Substitutions in a nanobody designed against ParE

The target is the plasmid stabilization system protein ParE from Globicatella sulfidifaciens.

Target sequence: MPVQSLILFTRRLEKCKIQISSRAEQDIYEIYSFIISKNNASVIGKRLIEKIQSAIISLEFFPYRHKRLNSAFQFGVEIRIMPVHKYLIFYYIDKTKRIVYIIRVLYHKRDYLDELQIEKR

Starting nanobody, numbered sequentially rather than by an antibody scheme: QVQLQESGGGLVQPGGSLRLSCAASGSNVFFHPIGWYRQVPGKERELVATITFDGDTKFADSARGRFTISRGNAKNTVYLQMNNLKPEDTAVYYCWSRSLFYTGGDTWGQGTQVTVSS

Computed backbone of the complex, before any changes:
Amino acid sequence: MPVQSLILFTRRLEKCKIQISSRAEQDIYEIYSFIISKNNASVIGKRLIEKIQSAIISLEFFPYRHKRLNSAFQFGVEIRIMPVHKYLIFYYIDKTKRIVYIIRVLYHKRDYLDELQIEKR
Amino acid sequence: QVQLQESGGGLVQPGGSLRLSCAASGSNVFFHPIGWYRQVPGKERELVATITFDGDTKFADSARGRFTISRGNAKNTVYLQMNNLKPEDTAVYYCWSRSLFYTGGDTWGQGTQVTVSS
Repeated sequence: MPVQSLILFTRRLEKCKIQISSRAEQDIYEIYSFIISKNNASVIGKRLIEKIQSAIISLEFFPYRHKRLNSAFQFGVEIRIMPVHKYLIFYYIDKTKRIVYIIRVLYHKRDYLDELQIEKR
Repeated sequence: QVQLQESGGGLVQPGGSLRLSCAASGSNVFFHPIGWYRQVPGKERELVATITFDGDTKFADSARGRFTISRGNAKNTVYLQMNNLKPEDTAVYYCWSRSLFYTGGDTWGQGTQVTVSS
């Protein structure tokens, strides 16, 4: 559905709630910890956390805008991928409750199909 | 799930000091701002002080200059040092926290009573 759909213009912007899994918060912590361990790059680490936070919170509106992960559709949920810098944010949407669930945050070159299957057991 | 446990409240004379502690337990609290609110019966909870994971602090005007807030190392413990206490500081003090990454509700402790008796 295009970003400029009539739904956007005829229904006031509907805000989704954001929830994040413990595993996704751990993913973010591991990313942050790796960055700051490299010569005390705390400014770079803080800036990345701000970008990730801003990107995640942006999903309060228009959360369907990002591509689906087709290989995960077989698990009964539509996992979507939002890129942020060198990282991918994986999430799905409970349409009925209007909640966005953040499930993983992974470096874009990781074998995330393996990572997601482990999480979906 | 995050849980917050306060300690350190009590009765103190005007001009005295108290140190409140809040221990946050559970995974994933590293990025959570943690802080203190207080409530006088019949009024809404009001901010006293907060501290972020990278050490930024915010204070209510009523606490400025008298209170300090600190966060233990990599531990999930936050301290509120309250000096020069006044009768108007009498309230239930609640530890508070929220994740940076979600829009869900806040987490609150059970509260600790601070009474400044003149």

All structures and binding effects here are model predictions, not experimental findings.

Problem. In the starting binder, I34 in CDR1 has no steady contact with the target, while S99 in CDR3 hydrogen bonds to target E25. I34M+S99A: keep or toss, binding-wise?

Solution. Keep; predicted binding improves, and this mutant becomes the parent, the design that subsequent substitutions are made in and compared with. Neither new residue touches the target steadily, and binder Y102 loses contact with target I18. The hydrogen bond to E25 appears dispensable, but the contacts do not explain the gain, and neither substitution can be credited alone.

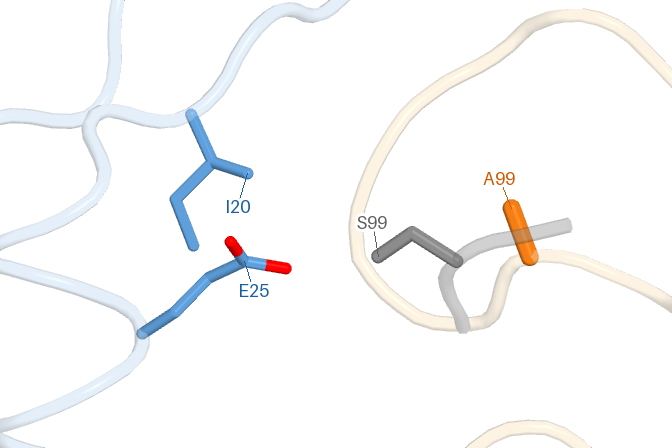
S99A near target I20 and E25, with the old side chain in gray, the new one in orange and target residues in blue. Only one of the repeated predictions is pictured each time, with dashes for its possible hydrogen bonds; the text counts only contacts that most of the models share.

Problem. Binder L100 in CDR3 rests against target Q53 and hydrogen bonds to it through its own backbone. Does L100H leave the binder's affinity intact?

Solution. No, predicted affinity drops sharply. The mutant has no reliable docked position, so its contacts cannot be read. A rigid, polar imidazole may be a poor replacement for leucine's nonpolar side chain here.

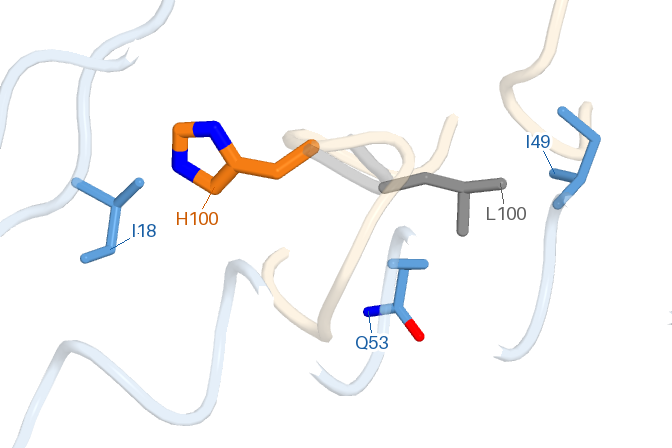
L100H laid onto the parent's pose, with target I18, I49 and Q53.

Problem. Binder Y102 in CDR3 lies against Q19 and I20 on a target strand. Where does the Y102T mutant stand relative to the parent in binding the target?

Solution. Ahead of it in the prediction, so Y102T is carried forward. Threonine reaches the same residues, which suggests the large ring is unnecessary. Its β-branched side chain favors an extended backbone and may suit a loop running alongside a strand.

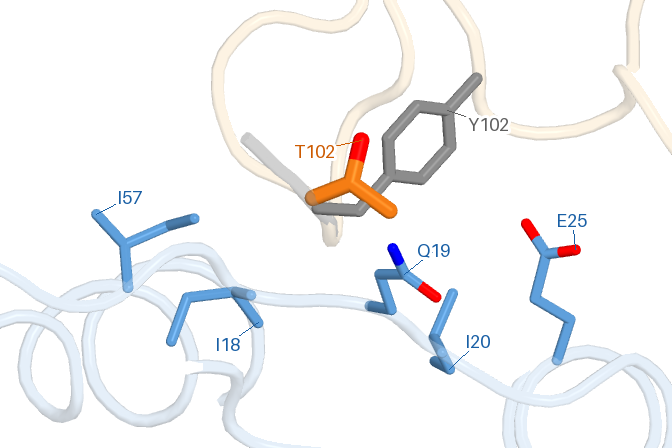
Y102T with target I18, Q19, I20, E25 and I57.

Problem. Binder D54 in CDR2 touches target K46 and forms a salt bridge with it. Would the D54Q mutant bind better or worse than the parent?

Solution. Worse, as modelled. Glutamine still touches K46, but a neutral amide cannot form the salt bridge. The negative charge probably matters more than the contact alone.

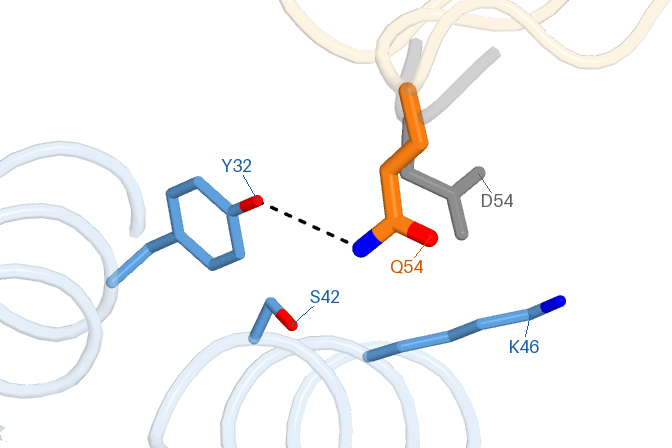
D54Q with target Y32, S42 and K46.

Problem. In CDR3, binder F101 nestles among target I20, I28, Q53 and I56. Binder T103 touches target I18 and E60 and hydrogen bonds to the I18 backbone, including a backbone-to-backbone bond. Were the binder to carry F101A+T103W, how would it fare against the parent?

Solution. It is predicted to bind far worse, and no dependable pose emerges. Alanine could leave a hydrophobic hollow empty, while tryptophan could crowd the strand pairing. This mutant cannot separate the two effects.

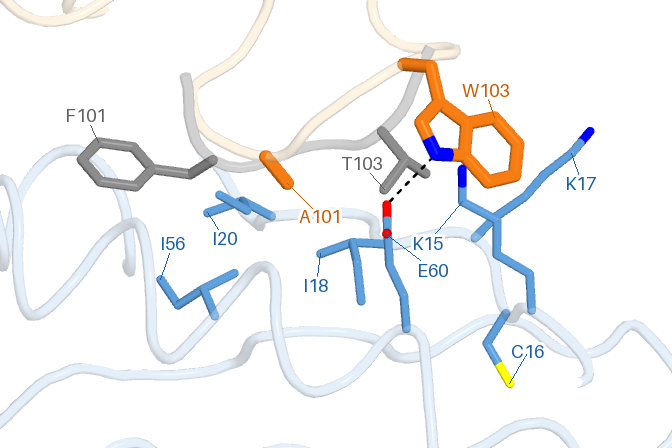
F101A+T103W with target K15, C16, K17, I18, I20, I56 and E60.

Problem. The parent's F101 sets its ring against target I20, I28, Q53 and I56. F101M: keep or toss?

Solution. Toss; computed binding worsens greatly, although methionine reaches the same residues. Nearby, binder T102 gains a hydrogen bond to the target I20 backbone, and binder T103 trades packing against target I18 and E60 for K17. A flexible chain probably fills this site less well than a flat, rigid ring, allowing the loop to shift.

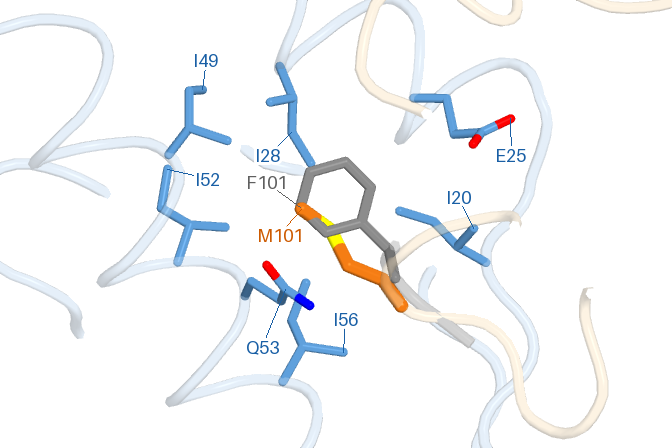
F101M with target I20, E25, I28, I49, I52, Q53 and I56.

Problem. Binder F31 in CDR1 contacts I28, Y29, Y32 and I49 on the target's helices. Does affinity survive F31L intact?

Solution. No, modelled affinity falls. Leucine keeps the other contacts but misses I49, and binder F30 loses target Y32. CDR3 also adjusts: T102 and T103 gain hydrogen bonds to the target's I18 backbone and E60, respectively, without making up the loss. The phenyl ring seems to provide the reach needed to span both helices.

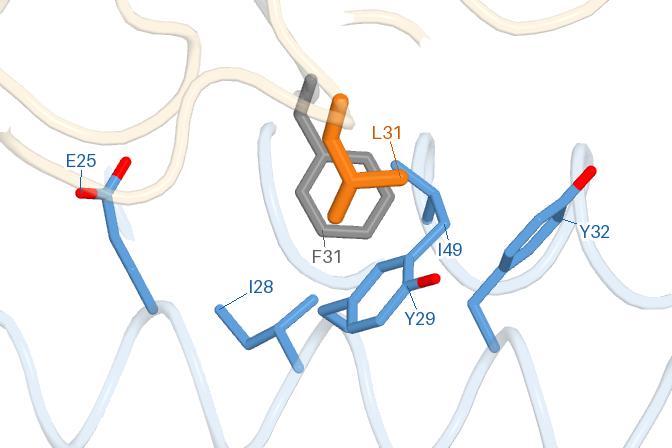
F31L with target E25, I28, Y29, Y32 and I49.

Problem. In the parent's CDR1, N28 only grazes target E25 and Q26, while F30 leans on target Y29 and Y32. Where does N28D+F30P stand relative to the parent?

Solution. Far behind in predicted binding, with an uncertain placement on the target. Proline removes an aromatic partner for the tyrosines and constrains the backbone, while aspartate brings a negative charge near E25. Either or both could be responsible.

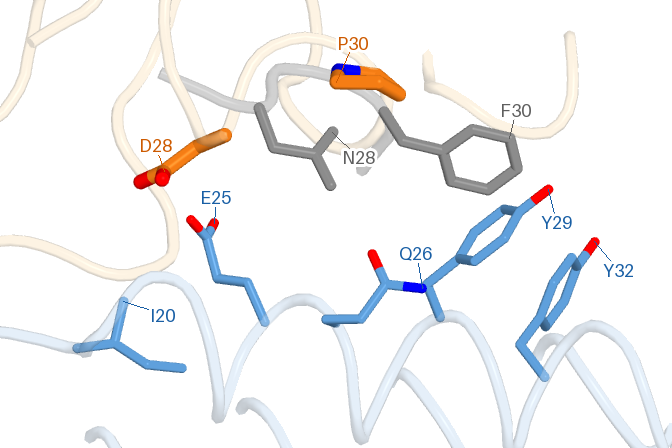
N28D+F30P laid onto the parent's pose, with target I20, E25, Q26, Y29 and Y32.

Problem. Binder F101 occupies the hollow lined by target I20, I28, Q53 and I56. Would F101V bind better or worse than the parent?

Solution. Much worse, the prediction says, and the pose is too uncertain to interpret. Valine is hydrophobic but short, and likely leaves much of the ring's space unfilled. As with methionine, being nonpolar does not seem sufficient.

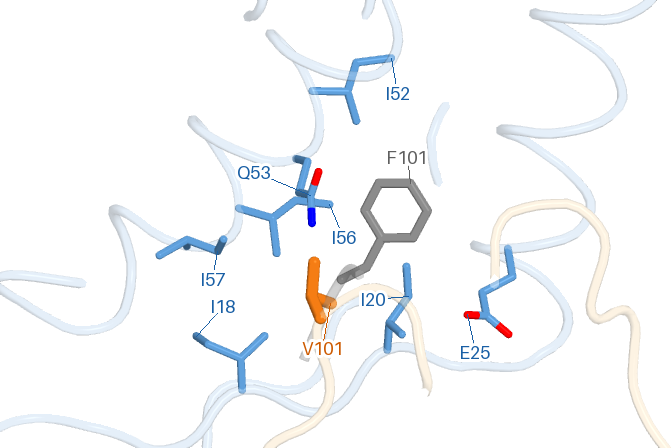
F101V with target I18, I20, E25, I52, Q53, I56 and I57.

Problem. Binder L100 meets target Q53 through packing and a backbone hydrogen bond. Were the binder to carry L100E, how would it fare?

Solution. Its expected binding is far weaker than the parent's. Glutamate preserves both interactions with Q53, though binder T102 slips off target Q19. A plausible cost is stripping water from a charged group that gains no salt bridge in return.

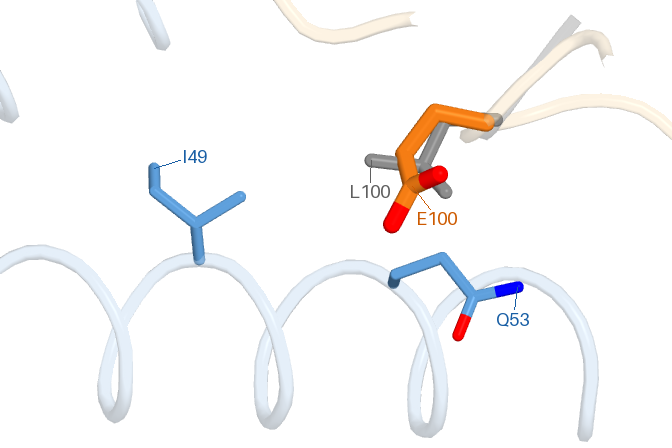
L100E with target I49 and Q53.

Problem. Binder L100 touches and hydrogen bonds to target Q53, while binder T103 pairs with the target I18 backbone and lies against I18 and E60. L100N+T103S: keep or toss?

Solution. Toss; predicted binding declines steeply. N100 still touches and hydrogen bonds to Q53, though no longer through its backbone. S103 keeps the I18 pairing, reaches target K17 and hydrogen bonds to E60, and binder F101 picks up target I49 and I52. These additions may fail to repay the loss of leucine's nonpolar surface, but the serine could also share the blame.

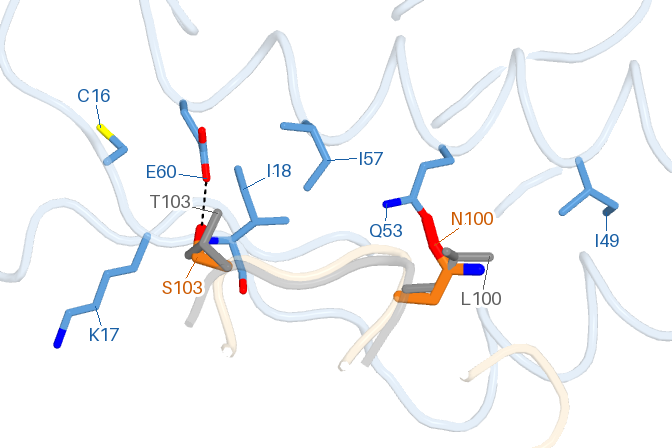
L100N+T103S with target C16, K17, I18, I49, Q53, I57 and E60.

Problem. Binder P33 in CDR1 makes no lasting contact with the target. Does P33D leave affinity intact?

Solution. Predicted affinity actually increases, and this mutant becomes the parent. D33 makes no steady target contact either, but binder F101 gains target I52 while binder T102 loses target Q19. The effect is presumably indirect, perhaps because replacing proline lets the loops settle differently.

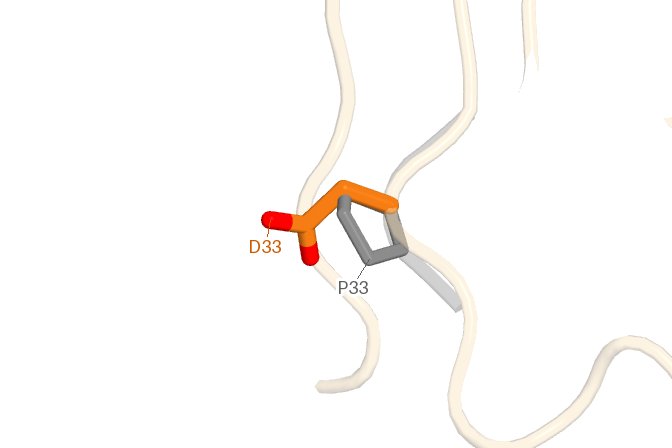
P33D, with no target residue close enough to be drawn.

Problem. In the new parent, L100 retains its packing and backbone hydrogen bond with target Q53. Where does L100N alone stand relative to this parent?

Solution. Far behind, as computed. Asparagine keeps those interactions and adds another hydrogen bond to Q53, but neighboring binder F101 loses target I52 and I56. Taken with histidine and glutamate, this suggests that position 100 needs a nonpolar side chain, possibly in part to help seat F101.

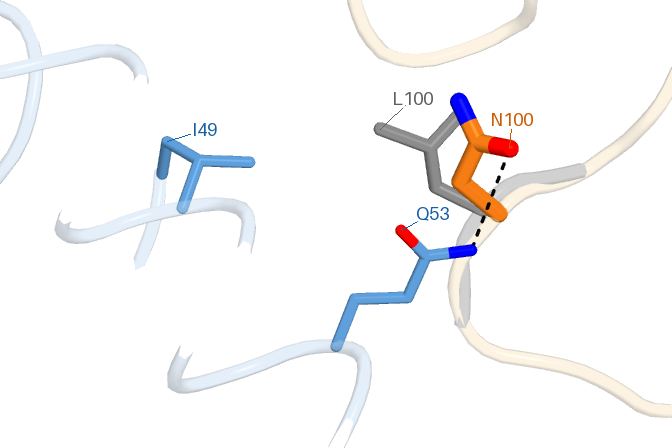
L100N with target I49 and Q53.

Problem. Binder F101 now contacts target I20, I28, I49, I52, Q53 and I56. Would F101L bind better or worse than the parent?

Solution. Worse, by prediction. Leucine holds only I20 and Q53, and binder T103 loses its backbone-to-backbone bond with target I18. The penalty is milder than those of methionine and valine in the earlier parent, yet none of these aliphatic shapes appears to fill the site as the ring does.

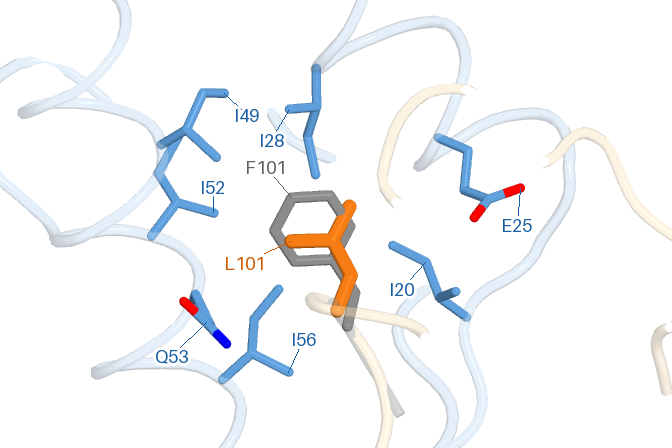
F101L with target I20, E25, I28, I49, I52, Q53 and I56.

Problem. Binder F53 in CDR2 sits against target Y32 and I49. Were the binder to carry F53I, how would it fare?

Solution. Far worse than the parent in modelled binding. Isoleucine makes no steady target contact, and the losses spread: binder D54 stops packing against target K46, binder D56 loses its salt bridge to K46, and binder F101 loses target I52. Binder S27 gains a hydrogen bond to target E25, to little avail. The ring probably helps hold CDR2 where its aspartates can meet the lysine.

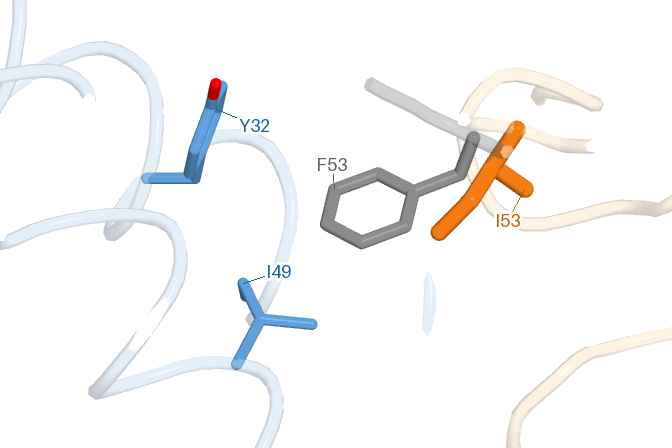
F53I with target Y32 and I49.

Problem. The parent's F53 spans target Y32 and I49. F53Y: keep or toss?

Solution. Toss; predicted binding worsens, though less than with isoleucine. Tyrosine retains I49 but loses Y32. An aromatic ring seems to preserve part of the fit, while the added hydroxyl may push it out of position.

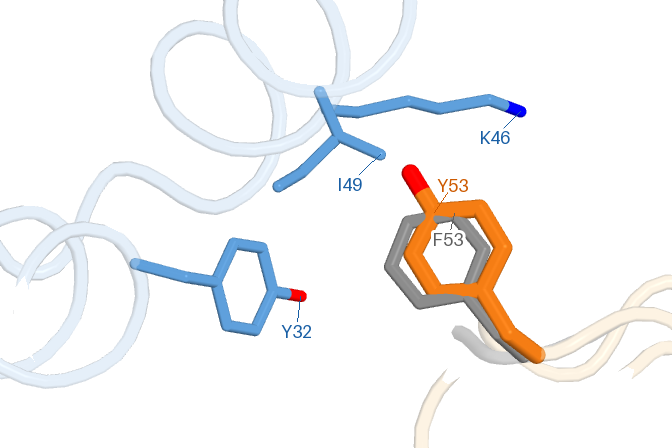
F53Y with target Y32, K46 and I49.

The best design carries P33D+I34M+S99A+Y102T. It has a confidently modelled interface and is predicted to bind far better than the starting nanobody.

Final sequence: QVQLQESGGGLVQPGGSLRLSCAASGSNVFFHDMGWYRQVPGKERELVATITFDGDTKFADSARGRFTISRGNAKNTVYLQMNNLKPEDTAVYYCWSRALFTTGGDTWGQGTQVTVSS

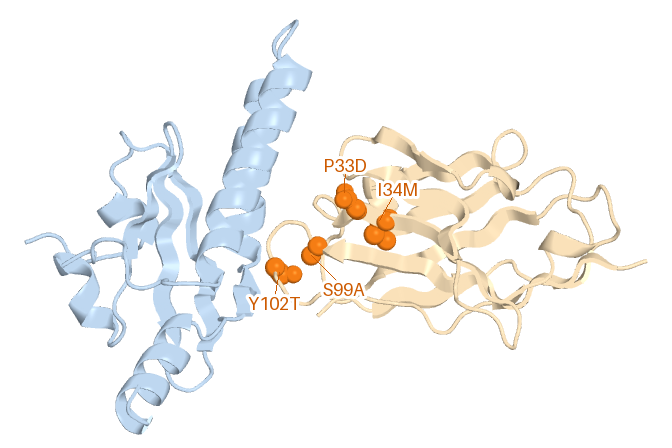
The final complex, with the target in pale blue, the binder in pale orange and the side chains that differ from the start as orange spheres.

The predictions favor a binder that covers the target's hydrophobic surface with phenylalanines. Binder F101 fills the hollow formed by target I20, I28, I49, I52, Q53 and I56, while binder F31 and F53 cover target I28, Y29, Y32 and I49 between them. Aliphatic replacements are disfavored at all three positions, as is tyrosine at 53. Binder F30 also meets the target's tyrosines, although its contribution is not tested alone.

Around this core, the predictions favor leucine at binder position 100 against target Q53 and a negative charge at 54, which joins binder D56 in pairing with target K46. Binder T103 maintains backbone pairing with target I18, though its side chain is never changed alone. The gains come from threonine at 102, aspartate at 33 and the combination of methionine at 34 with alanine at 99, none of which adds a direct contact of its own. The changes to avoid are shrinking the core rings, neutralizing D54 and putting a polar or charged residue at 100, even one that offers an extra hydrogen bond.